Mutating a minibinder against a DUF5063 domain-containing protein

Target, a DUF5063 domain-containing protein from Pseudomonadota (possibly a single domain of it): MAISQLDDFARVAQDFCDWAEAPARSVDEEVGIALRLVSQLYSHALNLPELFDEEEVPDTAHQDWFAIFKRFGALPFNYYGACFEPTDVADSLPGVGDVADDLADIWRDLRGGLALHQKGNRPAAAWAWRNSFHTHWGRHATSALYALHCWQSLHHQRGS

Starting minibinder, 83 residues: DDDDDDDRFRRRRGYHKFFYAKFTEIDGKLYLILRFYLRDPYSPSSERRLVLEKIVEIDPDGDFDYEEVLDDFKEEIHEFLDR

Predicted structure:
Amino acid sequence: MAISQLDDFARVAQDFCDWAEAPARSVDEEVGIALRLVSQLYSHALNLPELFDEEEVPDTAHQDWFAIFKRFGALPFNYYGACFEPTDVADSLPGVGDVADDLADIWRDLRGGLALHQKGNRPAAAWAWRNSFHTHWGRHATSALYALHCWQSLHHQRGS
Amino acid sequence: DDDDDDDRFRRRRGYHKFFYAKFTEIDGKLYLILRFYLRDPYSPSSERRLVLEKIVEIDPDGDFDYEEVLDDFKEEIHEFLDR
Repeated sequence: MAISQLDDFARVAQDFCDWAEAPARSVDEEVGIALRLVSQLYSHALNLPELFDEEEVPDTAHQDWFAIFKRFGALPFNYYGACFEPTDVADSLPGVGDVADDLADIWRDLRGGLALHQKGNRPAAAWAWRNSFHTHWGRHATSALYALHCWQSLHHQRGS
Repeated sequence: DDDDDDDRFRRRRGYHKFFYAKFTEIDGKLYLILRFYLRDPYSPSSERRLVLEKIVEIDPDGDFDYEEVLDDFKEEIHEFLDR
């Protein structure tokens, strides 16, 4: 049911935002949580219903975004090699990704829809999340997952 | 001033961000060229627009900390986006 899937996404989005706003745990815990939550966000985003309402998400101050960005400096790495336009095979110049930036952008894109969902405007929340998933945070999610997976795989071979 | 400039700046916080770092040699000297682009997801052209650039000469005999240089440029990016 479309409302059930929307509310499932809202629960995962709330879990992610709660984690982002909480103090950092150990390095290994943070990587594991990031992998689990971003994976769940991506999977549930694929089931978001196509709903619409014109109500806009509340604005997020840059200083609030920057606080989340700094909080993710606790990850064991931030910079990674990125391909920003992977379906453009002529784009050969490697980009510089930043996992803290990825996670802070995801947080910002999710929190506005959470505010709409909490006040009962499910169509506006669904629109905000689904639209920004396709236009913005979905790329951040896949880029972060790839970088985090590669980091974890390298350090898993070393053991704990 | 201009309220339109403030609205455009807030829209730029939602723009797609592209950060590139490239080593290059010019006249026998080594440089790191840092470029930051924005793309308006709603623009018909959808082209990346260069908004910040920094060129750092690298002394091959001196200390060079790549991540420190990236951090410095990221601070400039954050200040730009905060305006």

The site combined an exposed strand with nearby helices and loops. The binder's first strand paired with the target backbone at V96, and its second helix lay against target Y79 and an aromatic patch of H62, W65, F66 and F69. Basic binder residues met target D59, E85, D91, D98, D101 and D105. All structures and outcomes here were computational predictions, and none was confirmed by experiment. Each candidate was made by mutating the current lead, the best binder so far, and was compared with it.

E67A+D82Y was predicted to destabilize the complex. In the binder's second helix, Y82 rested on target H62 as the aspartate had, but A67 scarcely reached target Y79, and binder D71 also stopped packing against that ring. Reduced coverage of Y79 may have been the cost, and the starting design remained the current lead.

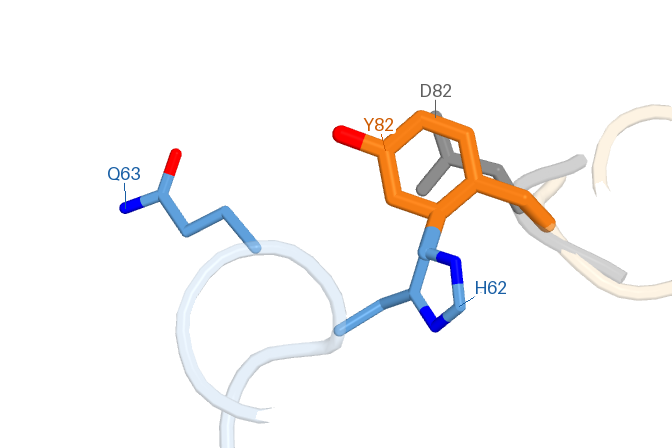
D82Y near target H62 and Q63, with the old side chain in gray, the new one in orange and target residues in blue. Only one of the repeated predictions is pictured each time, with dashes for its possible hydrogen bonds; only those that persist from model to model count as bonds in the text.

D6G+H16Q was predicted to stabilize the complex and became the current lead. Binder loop position 6 had no lasting target contact before or after. In the first strand, Q16 kept the histidine's hydrogen bond to the backbone of target T135. Meanwhile, binder K17 gained a backbone hydrogen bond to target R139, and binder P41 settled against T135, suggesting a closer local fit.

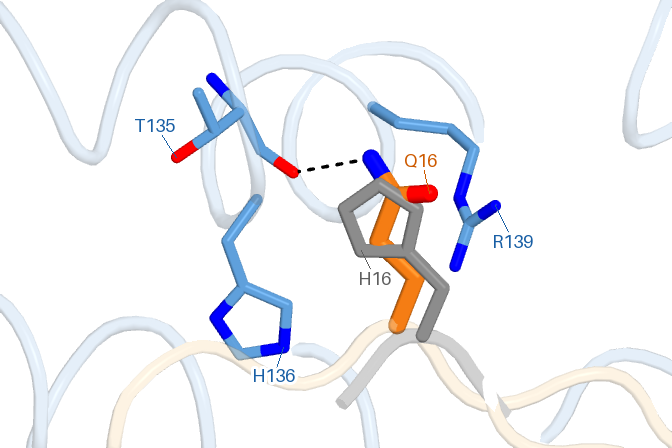
H16Q beside target T135, H136 and R139.

Y15W+F18Q was predicted to be tolerated, with no net gain, and was not kept. Either aromatic at binder loop position 15 only grazed target H136. On the strand, Q18 retained packing against target F84 and added a hydrogen bond to target E85. Losses elsewhere, including the salt bridge from binder R48 to target D91, may have offset the new contacts.

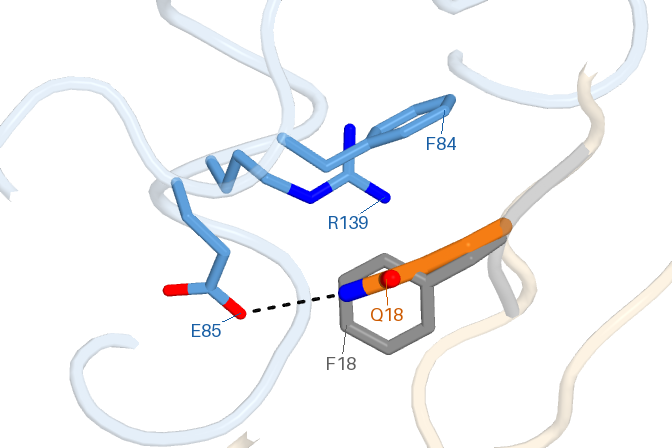
F18Q with target F84, E85 and R139.

F19M+D82E left predicted stability about the same, and the current lead stood. Binder M19 preserved both the packing and the backbone pairing with target V96, the latter requiring no particular side chain. Binder E82, a longer version of the original acid, still lay against target H62.

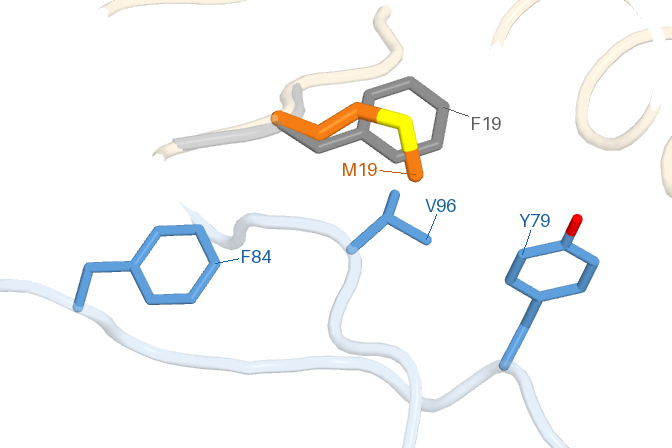
F19M among target Y79, F84 and V96.

R10K+D71H was predicted to be damaging and was dropped. In the binder's first helix, R10 no longer had a steady partner in the current lead, and lysine found none. Binder D71 had hydrogen-bonded to target Y79, including through the backbone, whereas histidine hardly met it. Losing those bonds was the likelier cause.

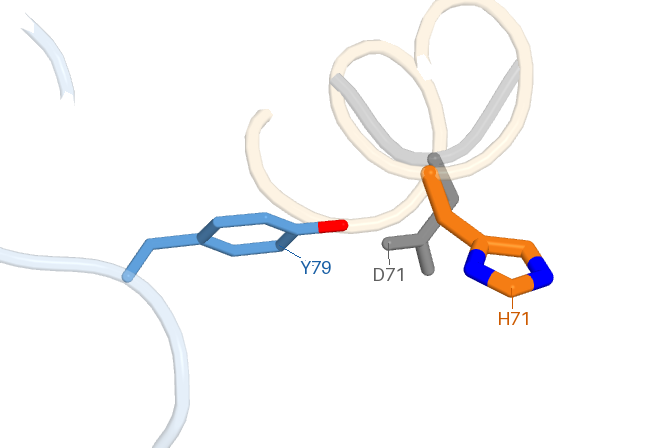
D71H next to target Y79.

For F19M+H78F+D82A, the prediction was essentially neutral, so none was carried forward. Binder M19 kept its contacts with target V96 and also reached target Y79. In the second helix, F78 covered target W65, F66 and F69 just as histidine had, while A82 largely withdrew from target H62. That contact may have mattered little, or the other mutations may have compensated.

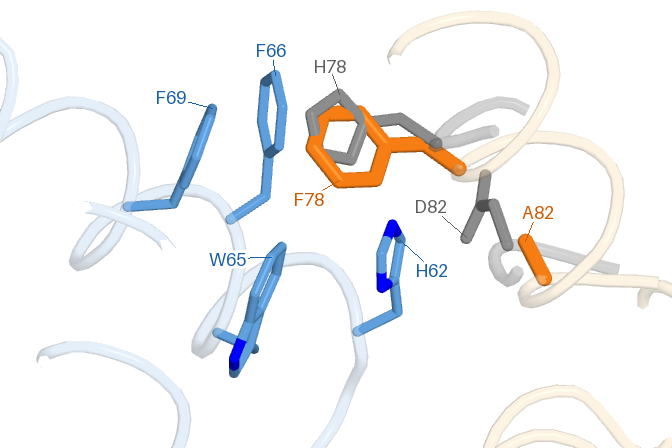
H78F+D82A facing target H62, W65, F66 and F69.

D1A+P41Q was predicted to be tolerated without benefit, leaving the current lead unchanged. The binder's first residue made no steady contact in either form. In a loop, Q41 kept the proline's packing on target T135, added a hydrogen bond to it and reached target H136. However, binder Y42 lost its hydrogen bond to target N131, and binder D71 its backbone bond to target Y79, perhaps cancelling the gain.

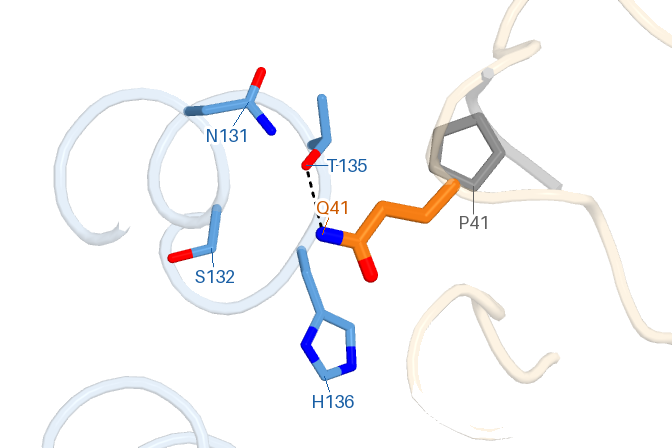
P41Q alongside target N131, S132, T135 and H136.

K17A+L70V was predicted to destabilize the complex severely and was discarded. From the first strand, binder K17 had formed salt bridges with target D101 and D105, while L70 in the second helix had leaned on target Y79. The candidate could not be placed reliably, so its contacts were unknown. Removing a positive charge from an acidic patch was a plausible cause, although shortening the leucine could also have contributed.

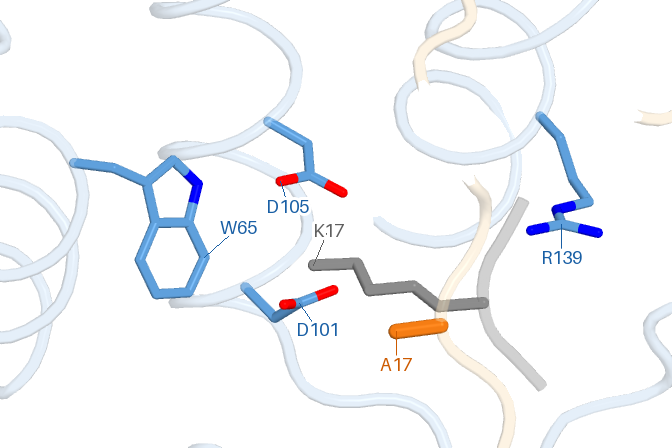
K17A, overlaid on the current lead's pose, with target W65, D101, D105 and R139.

F19Y+A21W+E67L was predicted to be highly damaging and was not retained. Binder F19 had paired with target V96, A21 had sat just within reach of target P94 and V96, and E67 had contacted target Y79. No dependable binding arrangement emerged afterward. Tryptophan in place of a small alanine might have crowded the paired strands, but its effect was not isolated.

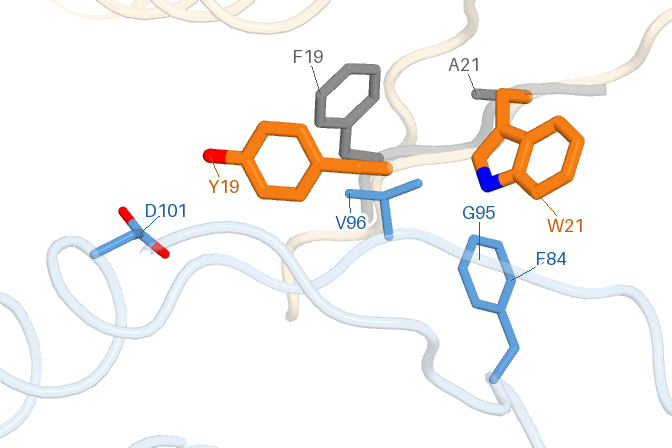
F19Y+A21W near target F84, G95, V96 and D101.

With Q16H+E76L, the complex was predicted to be destabilized, and the current lead stayed. Neither residue at binder helix position 76 engaged the target steadily. The restored H16 kept the bond to the backbone of target T135 and packed against T135 and H136. Yet the contacts from binder K17 to target R139 and binder P41 to target T135 disappeared. They had come and gone with Q16, suggesting that glutamine suited this spot better.

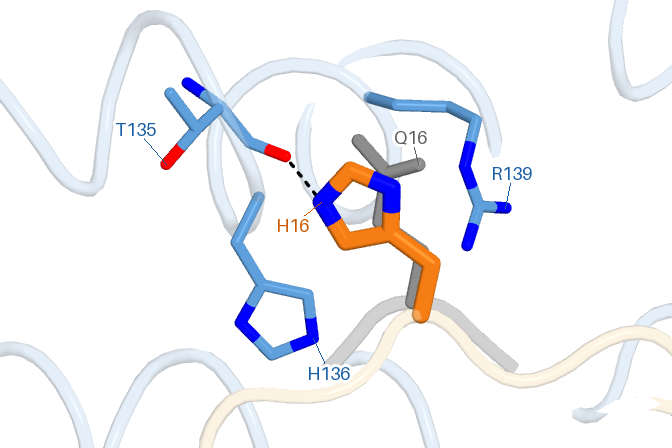
Q16H beside target T135, H136 and R139.

Y15W+Y42G+H78L was predicted to be advantageous, and all three mutations entered the current lead. Binder W15 gained a backbone hydrogen bond to target H136, G42 gave up the tyrosine's contacts with target N131, and L78 presented a nonpolar side chain to target W65 and F69, no longer reaching F66. In the first helix, binder F9 newly engaged target W65 and R108, which may have outweighed contacts lost at target R139 and Y79. No single mutation could be credited.

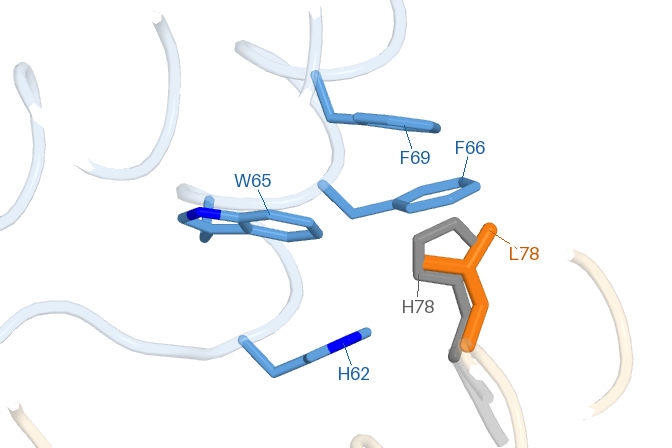
H78L facing target H62, W65, F66 and F69.

Y66A+E67W was predicted to destabilize the complex greatly and was set aside. In the binder's second helix, Y66 had only brushed target V96, and E67 target Y79. The candidate's position on the target was uncertain, and such light prior contacts did not explain so large an effect. Disturbed packing within the binder was one possibility.

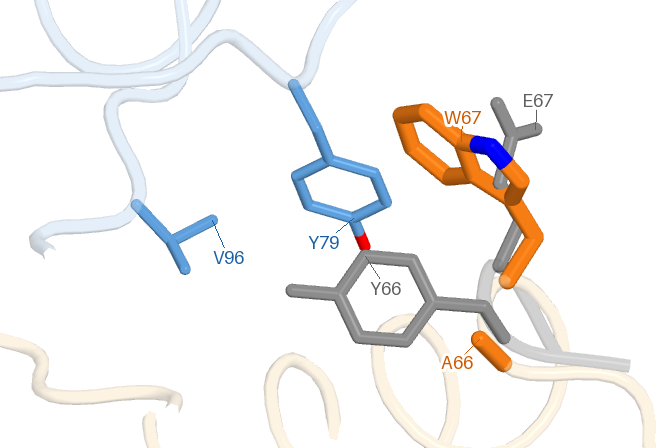
Y66A+E67W, overlaid on the current lead's pose, with target Y79 and V96.

The prediction for F9A+L78F was damaging, so neither mutation was kept. Binder F9 had nestled against target A61, H62, W65 and R108, with a backbone hydrogen bond to R108, and alanine held none of these contacts. Binder F78 kept target W65 and F69 and added F66. Because phenylalanine at 78 had been tolerated earlier, albeit in another background, losing the F9 ring seemed the more probable cause.

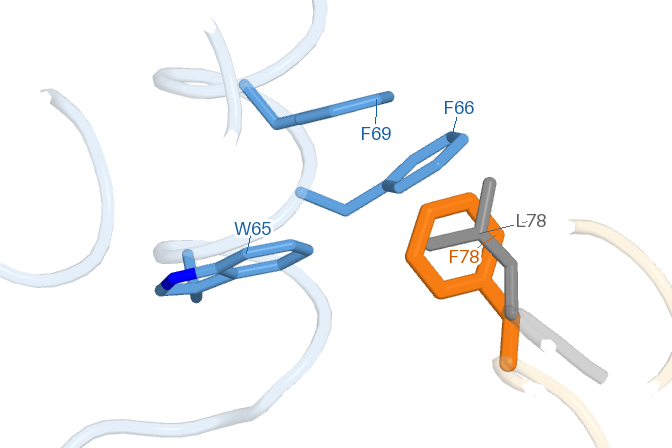
L78F with target W65, F66 and F69.

R13M+R39F was predicted to be severely damaging and went no further. In a binder loop, M13 still touched target R108 but lacked the arginine's hydrogen bond to that residue's backbone and its salt bridge with target D59. On the second strand, F39 traded a salt bridge with target E85 for packing against target F84. Binder F9 also lost its hold on target W65 and R108. Nonpolar contact apparently could not replace one or both charge pairs.

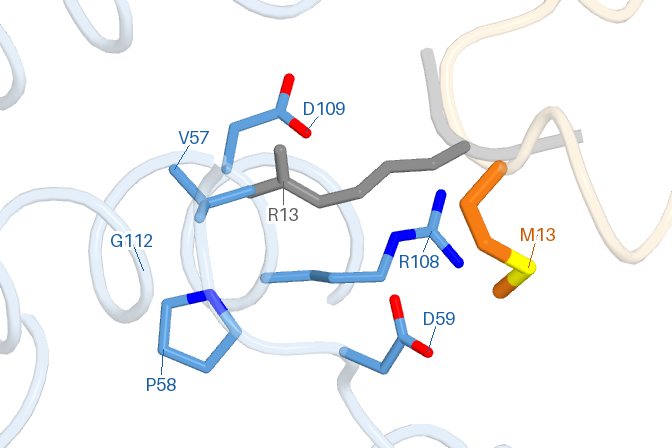
R13M amid target V57, P58, D59, R108, D109 and G112.

K74H+L78F brought a large predicted destabilization and was not adopted. Binder K74 had extended from the second helix to pack against target F69 and form salt bridges with target D98 and D101. Histidine, shorter and mostly uncharged, only rested on target Y79. Binder F78 again covered target W65, F66 and F69, so the missing salt bridges offered the likelier explanation.

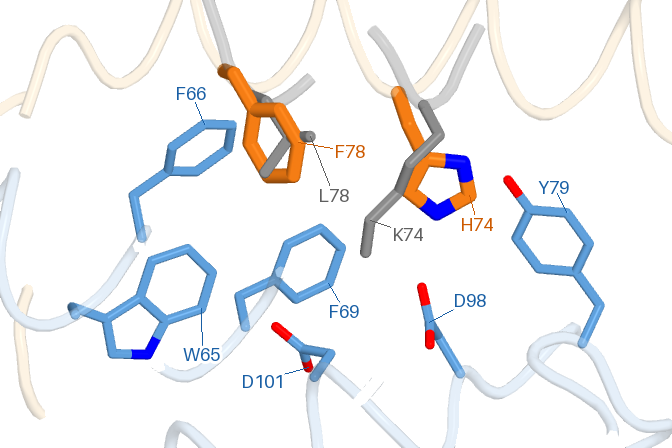
K74H+L78F with target W65, F66, F69, Y79, D98 and D101.

F9A+R39L+D82A was predicted to destabilize the complex, and the current lead was retained. Binder A9 again lost the contacts around target W65 and R108, L39 lost the salt bridge to target E85, and A82 lost the hydrogen bond and most of the packing with target H62. Any of these could have contributed. The penalty was smaller than for R13M+R39F, hinting that R13 had mattered there, although the replacements at 39 differed.

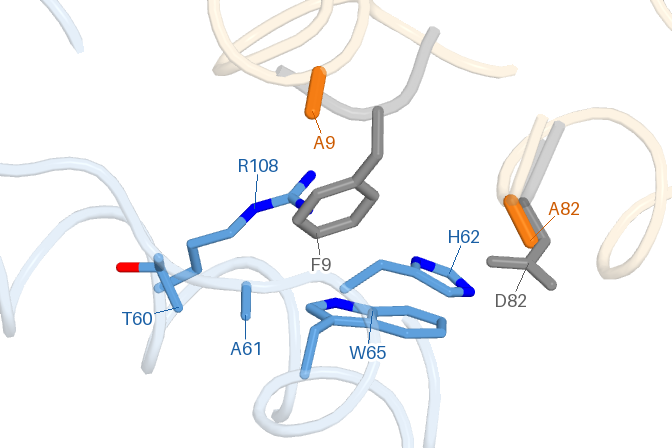
F9A+D82A near target T60, A61, H62, W65 and R108.

The best design overall carried D6G+Y15W+H16Q+Y42G+H78L. It was predicted to form a far more stable complex than the starting design, with a confidently modelled interface.

Final sequence: DDDDDGDRFRRRRGWQKFFYAKFTEIDGKLYLILRFYLRDPGSPSSERRLVLEKIVEIDPDGDFDYEEVLDDFKEEILEFLDR

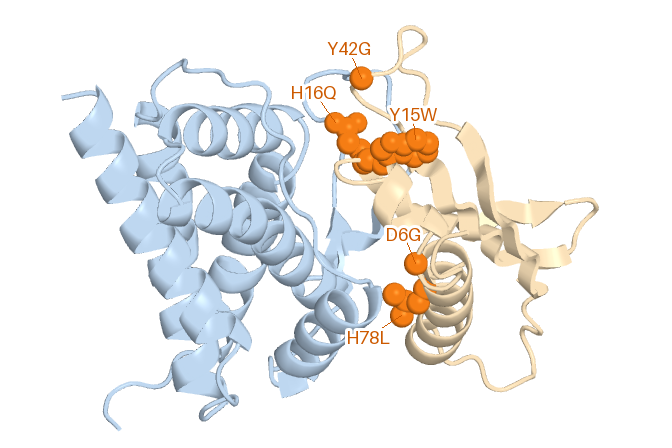
The whole final complex, with the target in pale blue, the binder in pale orange and side chains that differ from the start as orange spheres.

Against this target, the predictions favored long, positively charged side chains facing the acidic surface: binder K17 at target D101 and D105, K74 at target D98 and D101, R13 at target D59, and R39 at target E85. These accompanied a paired strand, in which binder F19 and A21 bonded to the backbone of target V96 and P94, while binder F18 and Y20 covered target F84. Methionine at 19 and glutamine at 18 were tolerated.

The favored binder also had an aromatic ring at 9 against target W65 and R108, leucine at 78 against target W65 and F69, glutamine at 16 beside target T135, and a hydrogen-bonding aspartate at 71 beside target Y79. Because mutations were tested in groups, these individual preferences remained inferences. The predictions argued against removing the basic side chains or the F9 ring, replacing D71 with histidine, adding bulk at 19 and 21 together with E67L, and combining Y66A with E67W.